A phenylalanine on a strand of the target, a YtkA-like domain-containing protein from Alphaproteobacteria, lay at the center of the site, surrounded by the binding loops (CDRs) of the starting nanobody. All structures and changes in binding described here were computed, and none was measured.

Target sequence: MRLLAALIALLITFPAWADCPLDLGRGTGIVIFSSHYLIAFRPEPLRIEVGEPFSLLFNVCTKNDKPAELVAIDAQMPEHKHGMNYRPTIVSLGDGRYRVDGMVFHMPGTWELAIDVRAGEESERLSHELVVK

Starting nanobody: EVQLVESGGGLVQPGRSLTLSCAASGFTISGRAMGWYRQAPGKQRELVAAINDDVTYYADSVKGRFTISRDNAKNSIYLQMNSLRPEDTALYYCAINRRRGSNSIDLDGGNYWGQGTQVTVSS

The two are predicted to dock like this:
């Protein structure tokens, strides 16, 4: 007669979070709302200087708080029909976070960002205007 | 003229609740992105919560404690702040993108701002 010692293993499992990491840190940024997406982004450094390279930091989420994909970034000046001279590089940081490197606005004025995002079969092109002095 | 007027701030003890209100005049808020920001002394202003229609955004520091809402009939947005902590002490501002029909909100050059309402959480 031997009592079977039931080994109670307390497994601390972390749930698979579906939450999108929307925090860009230190309290600055732009939030874009669409029917399917919530996008937060900011330039780094915060002030864009004409002719100086900068980065964009992105958090890309579905409206259901799931990470989504940043597919493409472009920028054009509507008044001058100019795009950027160089194509930026998108670097995934995981969990819907991205850094876009090699942005250059070579002229002062209004630049329209075009932001292409995707989640599964759903995709969308969002836009936002930035004014550079 | 466009105005945003915040109210509902005050001195409260930790763990208590406050409701902030932001009344808009000179424009209709329906279909526009709006947000609550806060600035503590010596710190940068930070986005706390934002809303457009029924889609909401919360900073991680307030997620689960704060709720943003909109009442189009009163042309107002609200911030319900529960389980308040000393680090929530700040001047709270509401903001709206200056472009009509905009689905975005930003910190620089693109917003109308209110004057702010002070929230102080202290024992």
């Amino acid at each position: 007669m031997r009592l079977l010692a039931a080994l109670i293993a307390l497994l601390i499992t972390f749930p698979a979070w579906a939450d999108c990491p929307l925090d860009l840190g230190r309290g600055t940024g732009i939030v874009i709302f669409s029917s399917h997406y919530l996008i937060a982004f900011r330039p780094e450094p915060l002030r864009i200087e004409v002719g100086e390279p900068f980065s964009l930091l992105f958090n890309v989420c579905t409206k259901n708080d799931k990470p989504a994909e940043l597919v493409a970034i472009d920028a054009q000046m509507p008044e001058h029909k100019h795009g950027m001279n160089y194509r930026p590089t998108i670097v995934s940081l995981g969990d819907g976070r991205y850094r876009v490197d090699g942005m250059v606005f070579h002229m002062p004025g209004t630049w329209e960002l075009a932001i292409d995002v995707r989640a599964g079969e759903e995709s969308e092109r969002l836009s936002h205007e930035l004014v550079v002095k | 003229e466009v105005q945003l007027v915040e109210s509902g701030g005050g001195l409260v003890q930790p763990g208590r609740s406050l409701t902030l209100s932001c009344a808009a005049s000179g424009f209709t808020i329906s279909g526009r992105a709006m947000g609550w920001y806060r600035q503590a002394p010596g710190k940068q202003r930070e986005l706390v919560a934002a809303i457009n229609d029924d889609v909401t955004y919360y900073a991680d520091s307030v997620k689960g404690r704060f709720t943003i809402s909109r009442d189009n009939a009163k042309n107002s947005i609200y911030l319900q702040m529960n389980s308040l902590r000393p680090e929530d002490t700040a001047l709270y501002y509401c903001a709206i993108n200056r472009r009509r029909g905009s689905n975005s909100i930003d910190l620089d050059g693109g917003n109308y701002w209110g004057q702010g309402t002070q929230v102080t959480v202290s024992s």

Numbering ran sequentially along each chain, without an antibody scheme. Binder Ala33, Ala50, Asn52, Val55 and Asn103 enclosed that phenylalanine, target Phe33, while CDR3 paired with the backbone of its strand. The starting design was the first reference, and each trial was built on and compared with the best design so far.

In trial 1, Gly101Asn was predicted to be neutral and was not kept. Neither residue at this CDR3 position made lasting contact with the target.

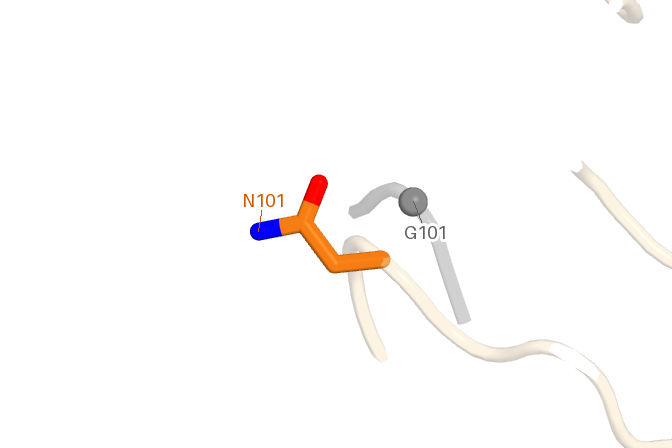
Gly101Asn is shown with the old residue gray and the new one orange; target residues, blue in close-ups, are too distant to appear. Here and below, any dashes link polar atoms that lie close in one sampled model; the discussion ignores those that don't recur across predictions.

Trial 2, Ile51Leu/Tyr57Leu/Ser104Lys, was computed to be strongly unfavorable. In CDR2, Ile51 had grazed target Phe33, and Tyr57 had covered target Leu22 and Leu38 while hydrogen bonding to the Leu22 backbone. In CDR3, Ser104 had rested on target Ile32. The variant could not be placed reliably, and no single replacement could be blamed.

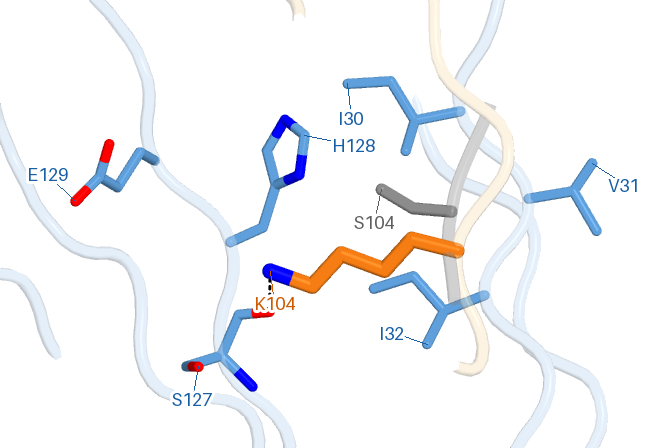
Ser104Lys is shown with target Ile32, Ser127 and His128.

Predicted affinity was lower with Val55Tyr in trial 3. The CDR2 valine had fitted against target Phe33 and Lys63. The much larger tyrosine may have crowded that space, although its own position was uncertain.

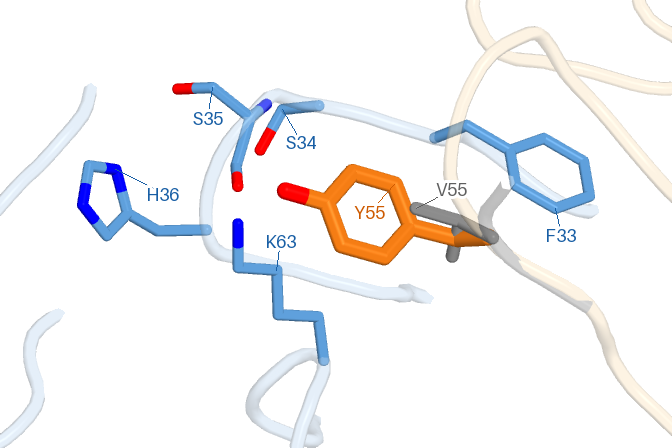
Val55Tyr, overlaid on the reference pose, is shown with target Phe33, Ser34 and Lys63.

With Val55Tyr/Arg99His/Ile105Trp in trial 4, computed binding went down sharply. In CDR3, Arg99 had only brushed target Glu129, whereas Ile105 had shared a backbone hydrogen bond with target Val31. No dependable complex emerged. The loss exceeded that of Val55Tyr alone, suggesting a further cost from the CDR3 replacements.

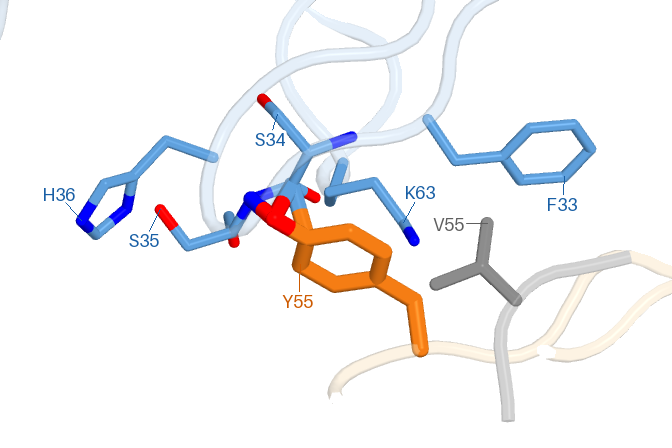
Val55Tyr is shown near target Phe33, Ser35 and Lys63.

In trial 5, Asn52Arg/Arg99His/Ser104Arg was predicted to diminish binding. Binder Asn52 and Ser104 had lain against target Phe33 and Ile32, respectively, with Arg99 at the periphery. Long, charged arginines may have suited those nonpolar neighbors poorly, but the modelled arrangement was too uncertain to tell.

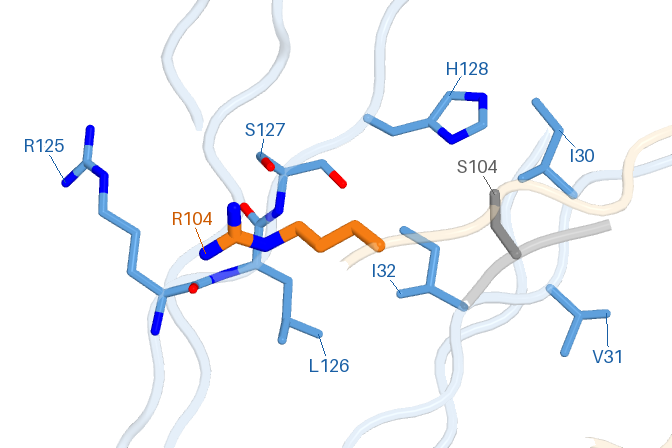
Ser104Arg, overlaid on the reference pose, is shown with target Ile32, Arg125 and His128.

Tyr57Asn, in trial 6, was predicted to be strongly deleterious, and it left the binding mode unresolved. A short, polar amide probably could not cover target Leu22 and Leu38 as the ring had.

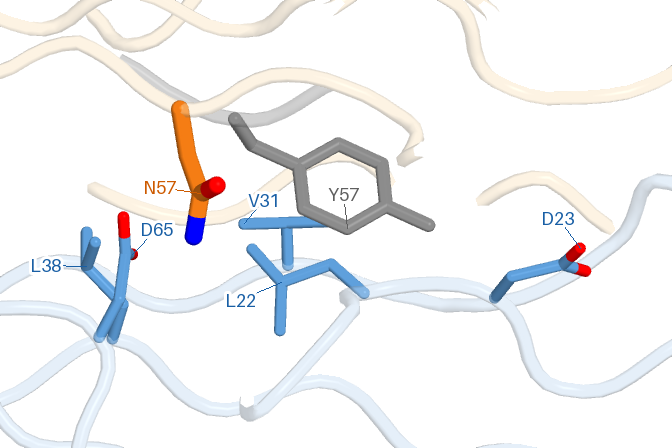
Tyr57Asn is shown with target Leu22, Val31 and Leu38.

Predicted affinity was much lower for Asn103Trp/Ser104Gln/Asp106Thr in trial 7. Binder Asn103 had hydrogen bonded to the target Phe33 backbone through both its main chain and its side chain. Ser104 had touched target Ile32, and Asp106 had skimmed target Gly29 and Ile30. The replacements may together have disturbed the strand pairing, as no clear pose was found.

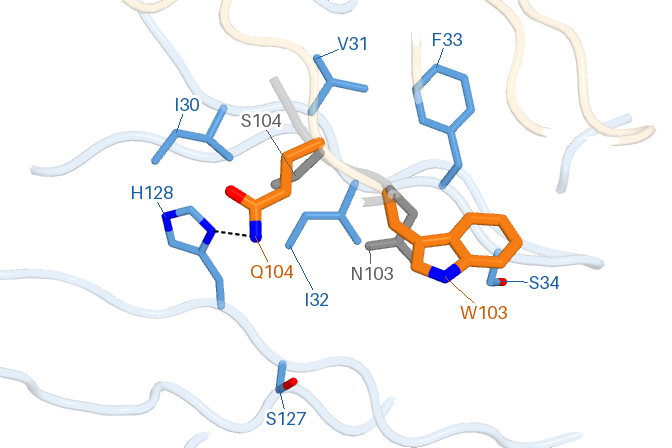
Asn103Trp and Ser104Gln are shown along target Ile30 to Ser34.

Trial 8 tested Asn103Met alone, and computed binding went down. The complex was again poorly defined. Methionine could not reproduce the amide's hydrogen bond to the target Phe33 backbone, a plausible reason for the loss.

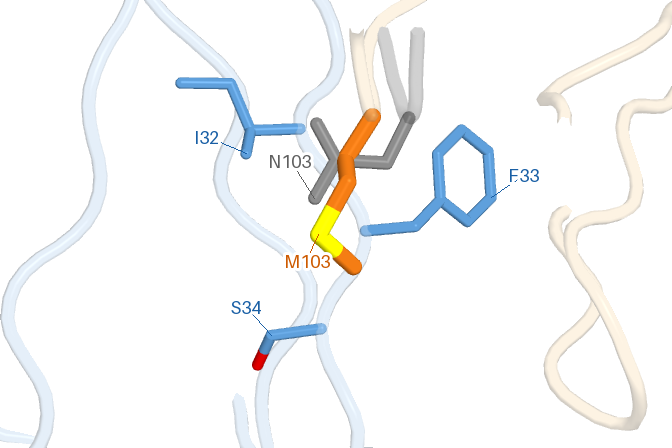
Asn103Met is shown with target Ile32, Phe33 and Ser34.

In trial 9, Tyr57Phe/Asp106Phe/Leu107Asn was computed to be unfavorable. It removed the hydroxyl beside target Leu22, enlarged a marginal CDR3 residue and made the side chain resting on target Thr28 polar. The new contacts could not be established, nor the effects separated.

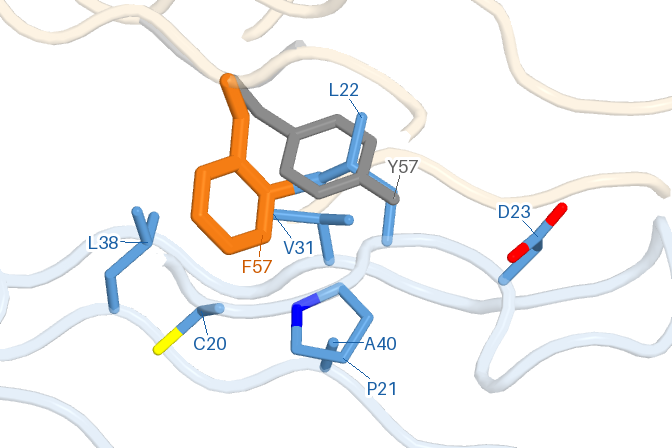
Tyr57Phe is shown with target Leu22, Val31 and Leu38.

In trial 10, Tyr57Met was predicted to boost binding, and this design became the reference. Methionine gave up the hydrogen bond to target Leu22 but still lay against Leu22 and Leu38, suggesting that a flexible, nonpolar fit mattered more. In the binder framework, Tyr37 and Gln44 now reached target Thr28 and Gly27, respectively, and Arg45 formed a backbone hydrogen bond with Thr28.

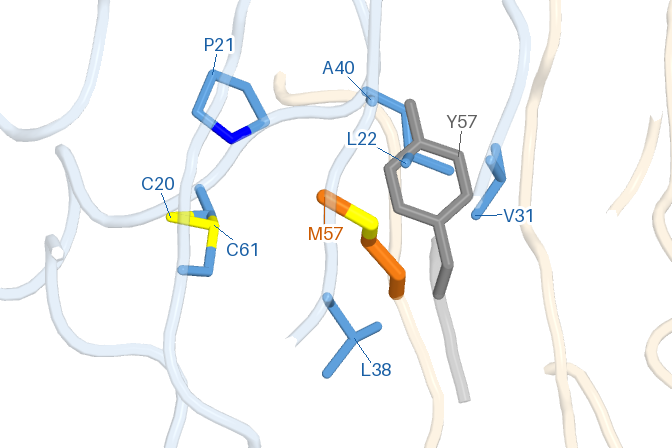
Tyr57Met is shown with target Leu22, Val31 and Leu38.

Leu107Ser was predicted to be deleterious in trial 11. In the reference, this CDR3 leucine spanned target Thr28, Gly29, Ile30 and Pro43. Serine retained Thr28 and hydrogen bonded to the Gly29 backbone, which apparently did not repay the lost packing. The framework also let go of target Thr28.

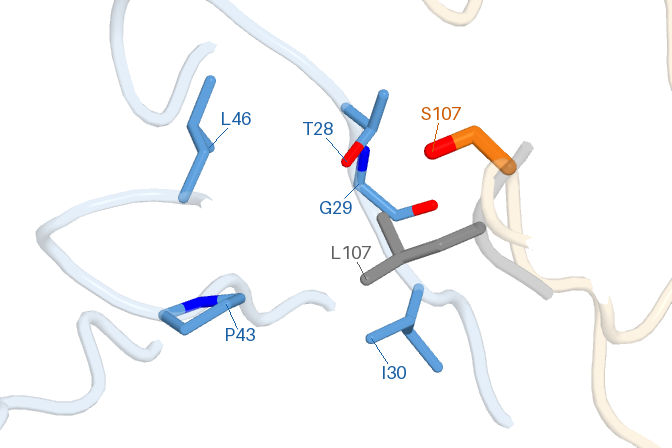
Leu107Ser is shown with target Thr28, Gly29, Ile30 and Pro43.

Computed binding was essentially unchanged by Tyr58His/Ile105Leu/Leu107Ile in trial 12, so the reference stood. In CDR2, His58 lost the tyrosine's backbone hydrogen bond to target Leu22. Leu105 preserved the backbone pairing with target Val31, and Ile107 still covered target Thr28 to Ile30, though not Pro43. Similar aliphatic side chains thus appeared tolerable at these CDR3 positions.

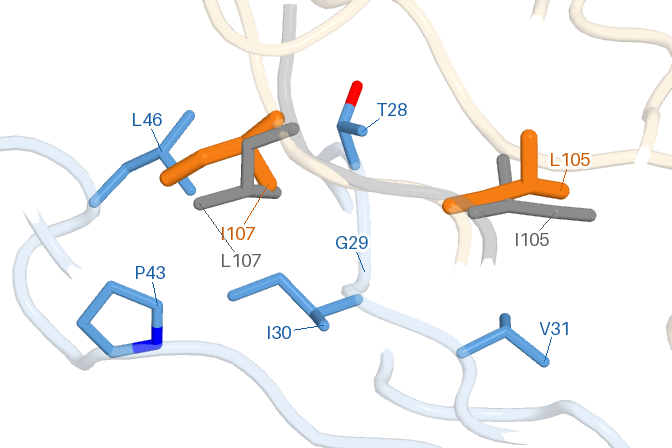
Leu107Ile and Ile105Leu are shown with target Thr28 to Val31 and Pro43.

Trial 13, Asp53Asn, was predicted to be neutral and was not carried forward. This CDR2 position did not steadily engage the target in either form. Elsewhere, a salt bridge from binder Lys63 to target Asp65 and the contact of binder Tyr37 with target Thr28 disappeared without evident cost.

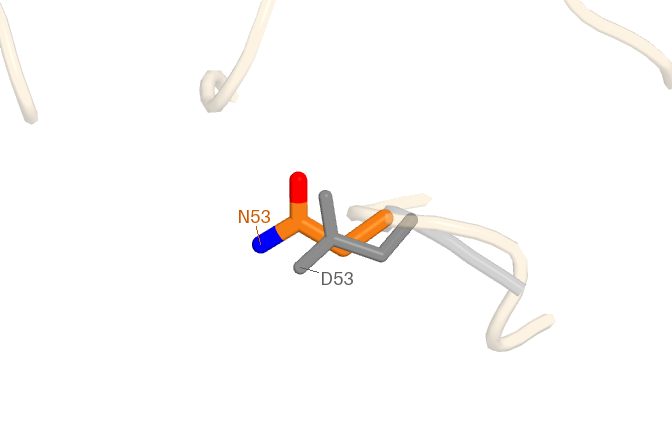
Asp53Asn is shown with no target residue near enough to draw.

In trial 14, Ala50Tyr/Met57Tyr/Ile105Tyr was predicted to diminish binding greatly. Besides undoing the methionine at target Leu22 and Leu38, it put large rings where Ala50 had met target Phe33 and Ile105 had met target Val31. Crowding was a possible cause, though no trustworthy pose was available to show it.

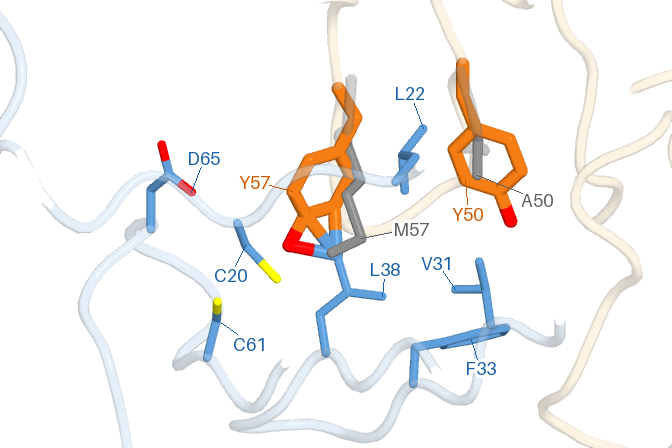
Met57Tyr and Ala50Tyr are shown with target Leu22, Phe33 and Leu38.

For Tyr58His/Ala59Ser/Asp106Tyr in trial 15, predicted affinity was lower. Both CDR2 positions lost touch with target Leu22, and position 106 exchanged a hydrogen bond to target His128 for packing against target Ile30. Binder Leu107 gained a backbone hydrogen bond to target Gly29, but the framework contacts with target Gly27 and Thr28 vanished.

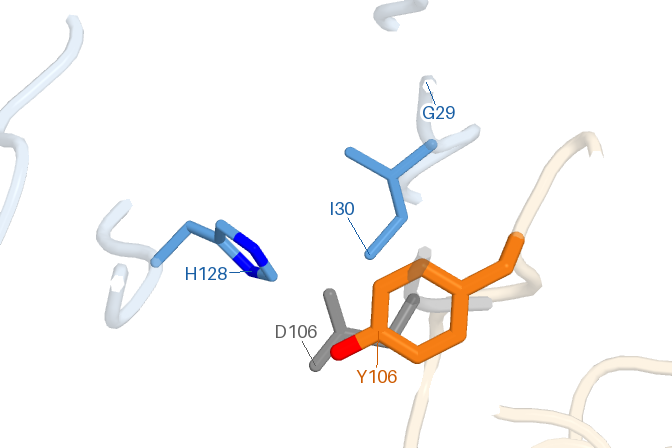
Asp106Tyr is shown with target Gly29, Ile30 and His128.

Trial 16, Arg32Tyr/Met57Phe/Leu107Ala, was computed to be unfavorable. Binder position 32, in CDR1, stayed off the interface. Phe57 touched target Leu22, Val31 and Phe33 but left Leu38, while Ala107 reached only target Thr28. The reduced packing echoed Leu107Ser and may have contributed.

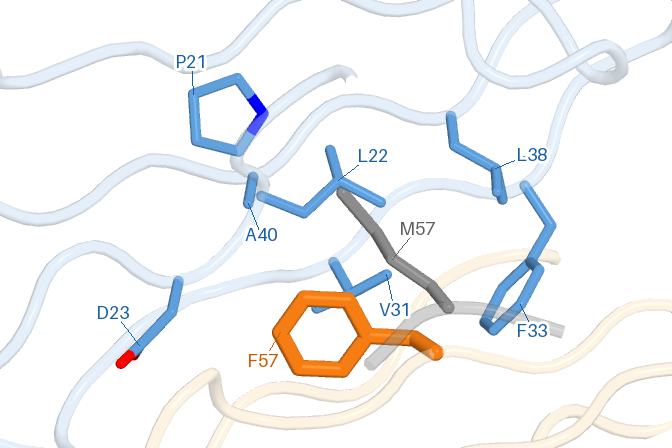
Met57Phe is shown with target Leu22, Val31, Phe33 and Leu38.

Trial 17, Arg32Tyr/Gly101Asn/Ile105Val, was computed to be strongly favorable and became the reference. Neither Tyr32 nor Asn101 held a steady target contact. Val105 kept the backbone hydrogen bond to target Val31 but lost the isoleucine's packing there. The nanobody shifted, bringing its Leu47 onto target Val31 and its Val55 onto target Ser34 and Ser35, while the framework released target Gly27 and Thr28. The smaller valine may have permitted this shift, but it was never tested alone, and the local contacts did not explain so large a gain.

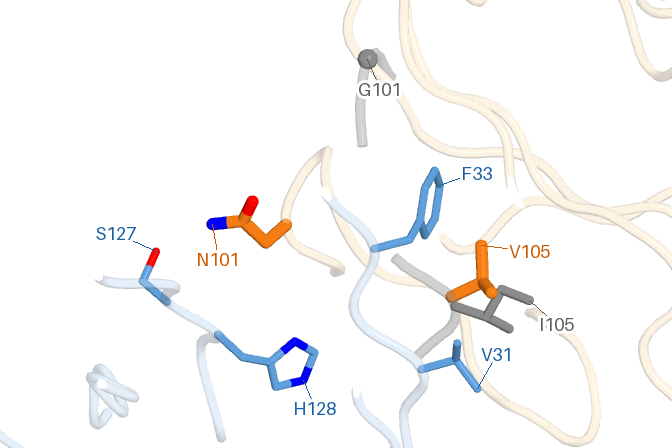
Ile105Val and Gly101Asn are shown with target Val31, Phe33, Ser127 and His128.

The best design overall carried Arg32Tyr/Tyr57Met/Gly101Asn/Ile105Val. Its interface was modelled with confidence, and its predicted affinity was far higher than that of the starting nanobody.

Final sequence: EVQLVESGGGLVQPGRSLTLSCAASGFTISGYAMGWYRQAPGKQRELVAAINDDVTMYADSVKGRFTISRDNAKNSIYLQMNSLRPEDTALYYCAINRRRNSNSVDLDGGNYWGQGTQVTVSS

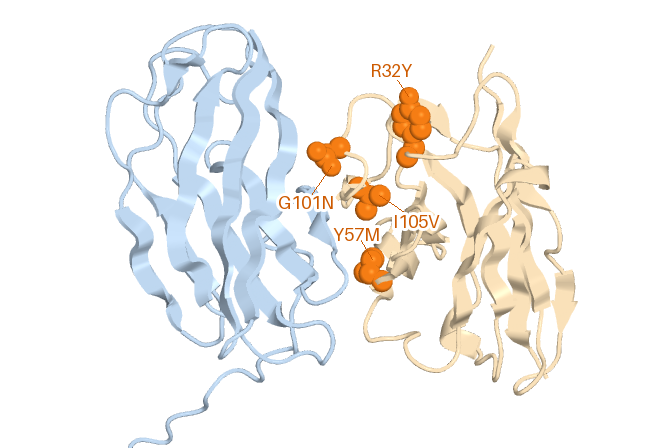
The final complex is shown with the target pale blue, the binder pale orange and the replaced side chains as orange spheres.

Overall, the predictions favored a binder that surrounded target Phe33 with compact side chains (Ala33, Ala50, Asn52 and Val55) and set a flexible, nonpolar Met57 against target Phe33 and Leu38. They also favored a CDR3 whose backbone bonded to target Phe33, Val31 and Gly29 through asparagine at 103, a modest aliphatic residue at 105 and a broadly packing leucine at 107. At the rim, binder Ser104 and Asp108 hydrogen bonded to target His128 and Thr28, respectively, and binder Lys63 formed a salt bridge with target Asp65. Single replacements argued against tyrosine at 55, methionine at 103 and short polar residues at 57 or 107. Combined replacements suggested, less firmly, avoiding large aromatics at 50, 103, 105 and 106, and long charged side chains at 52 and 104.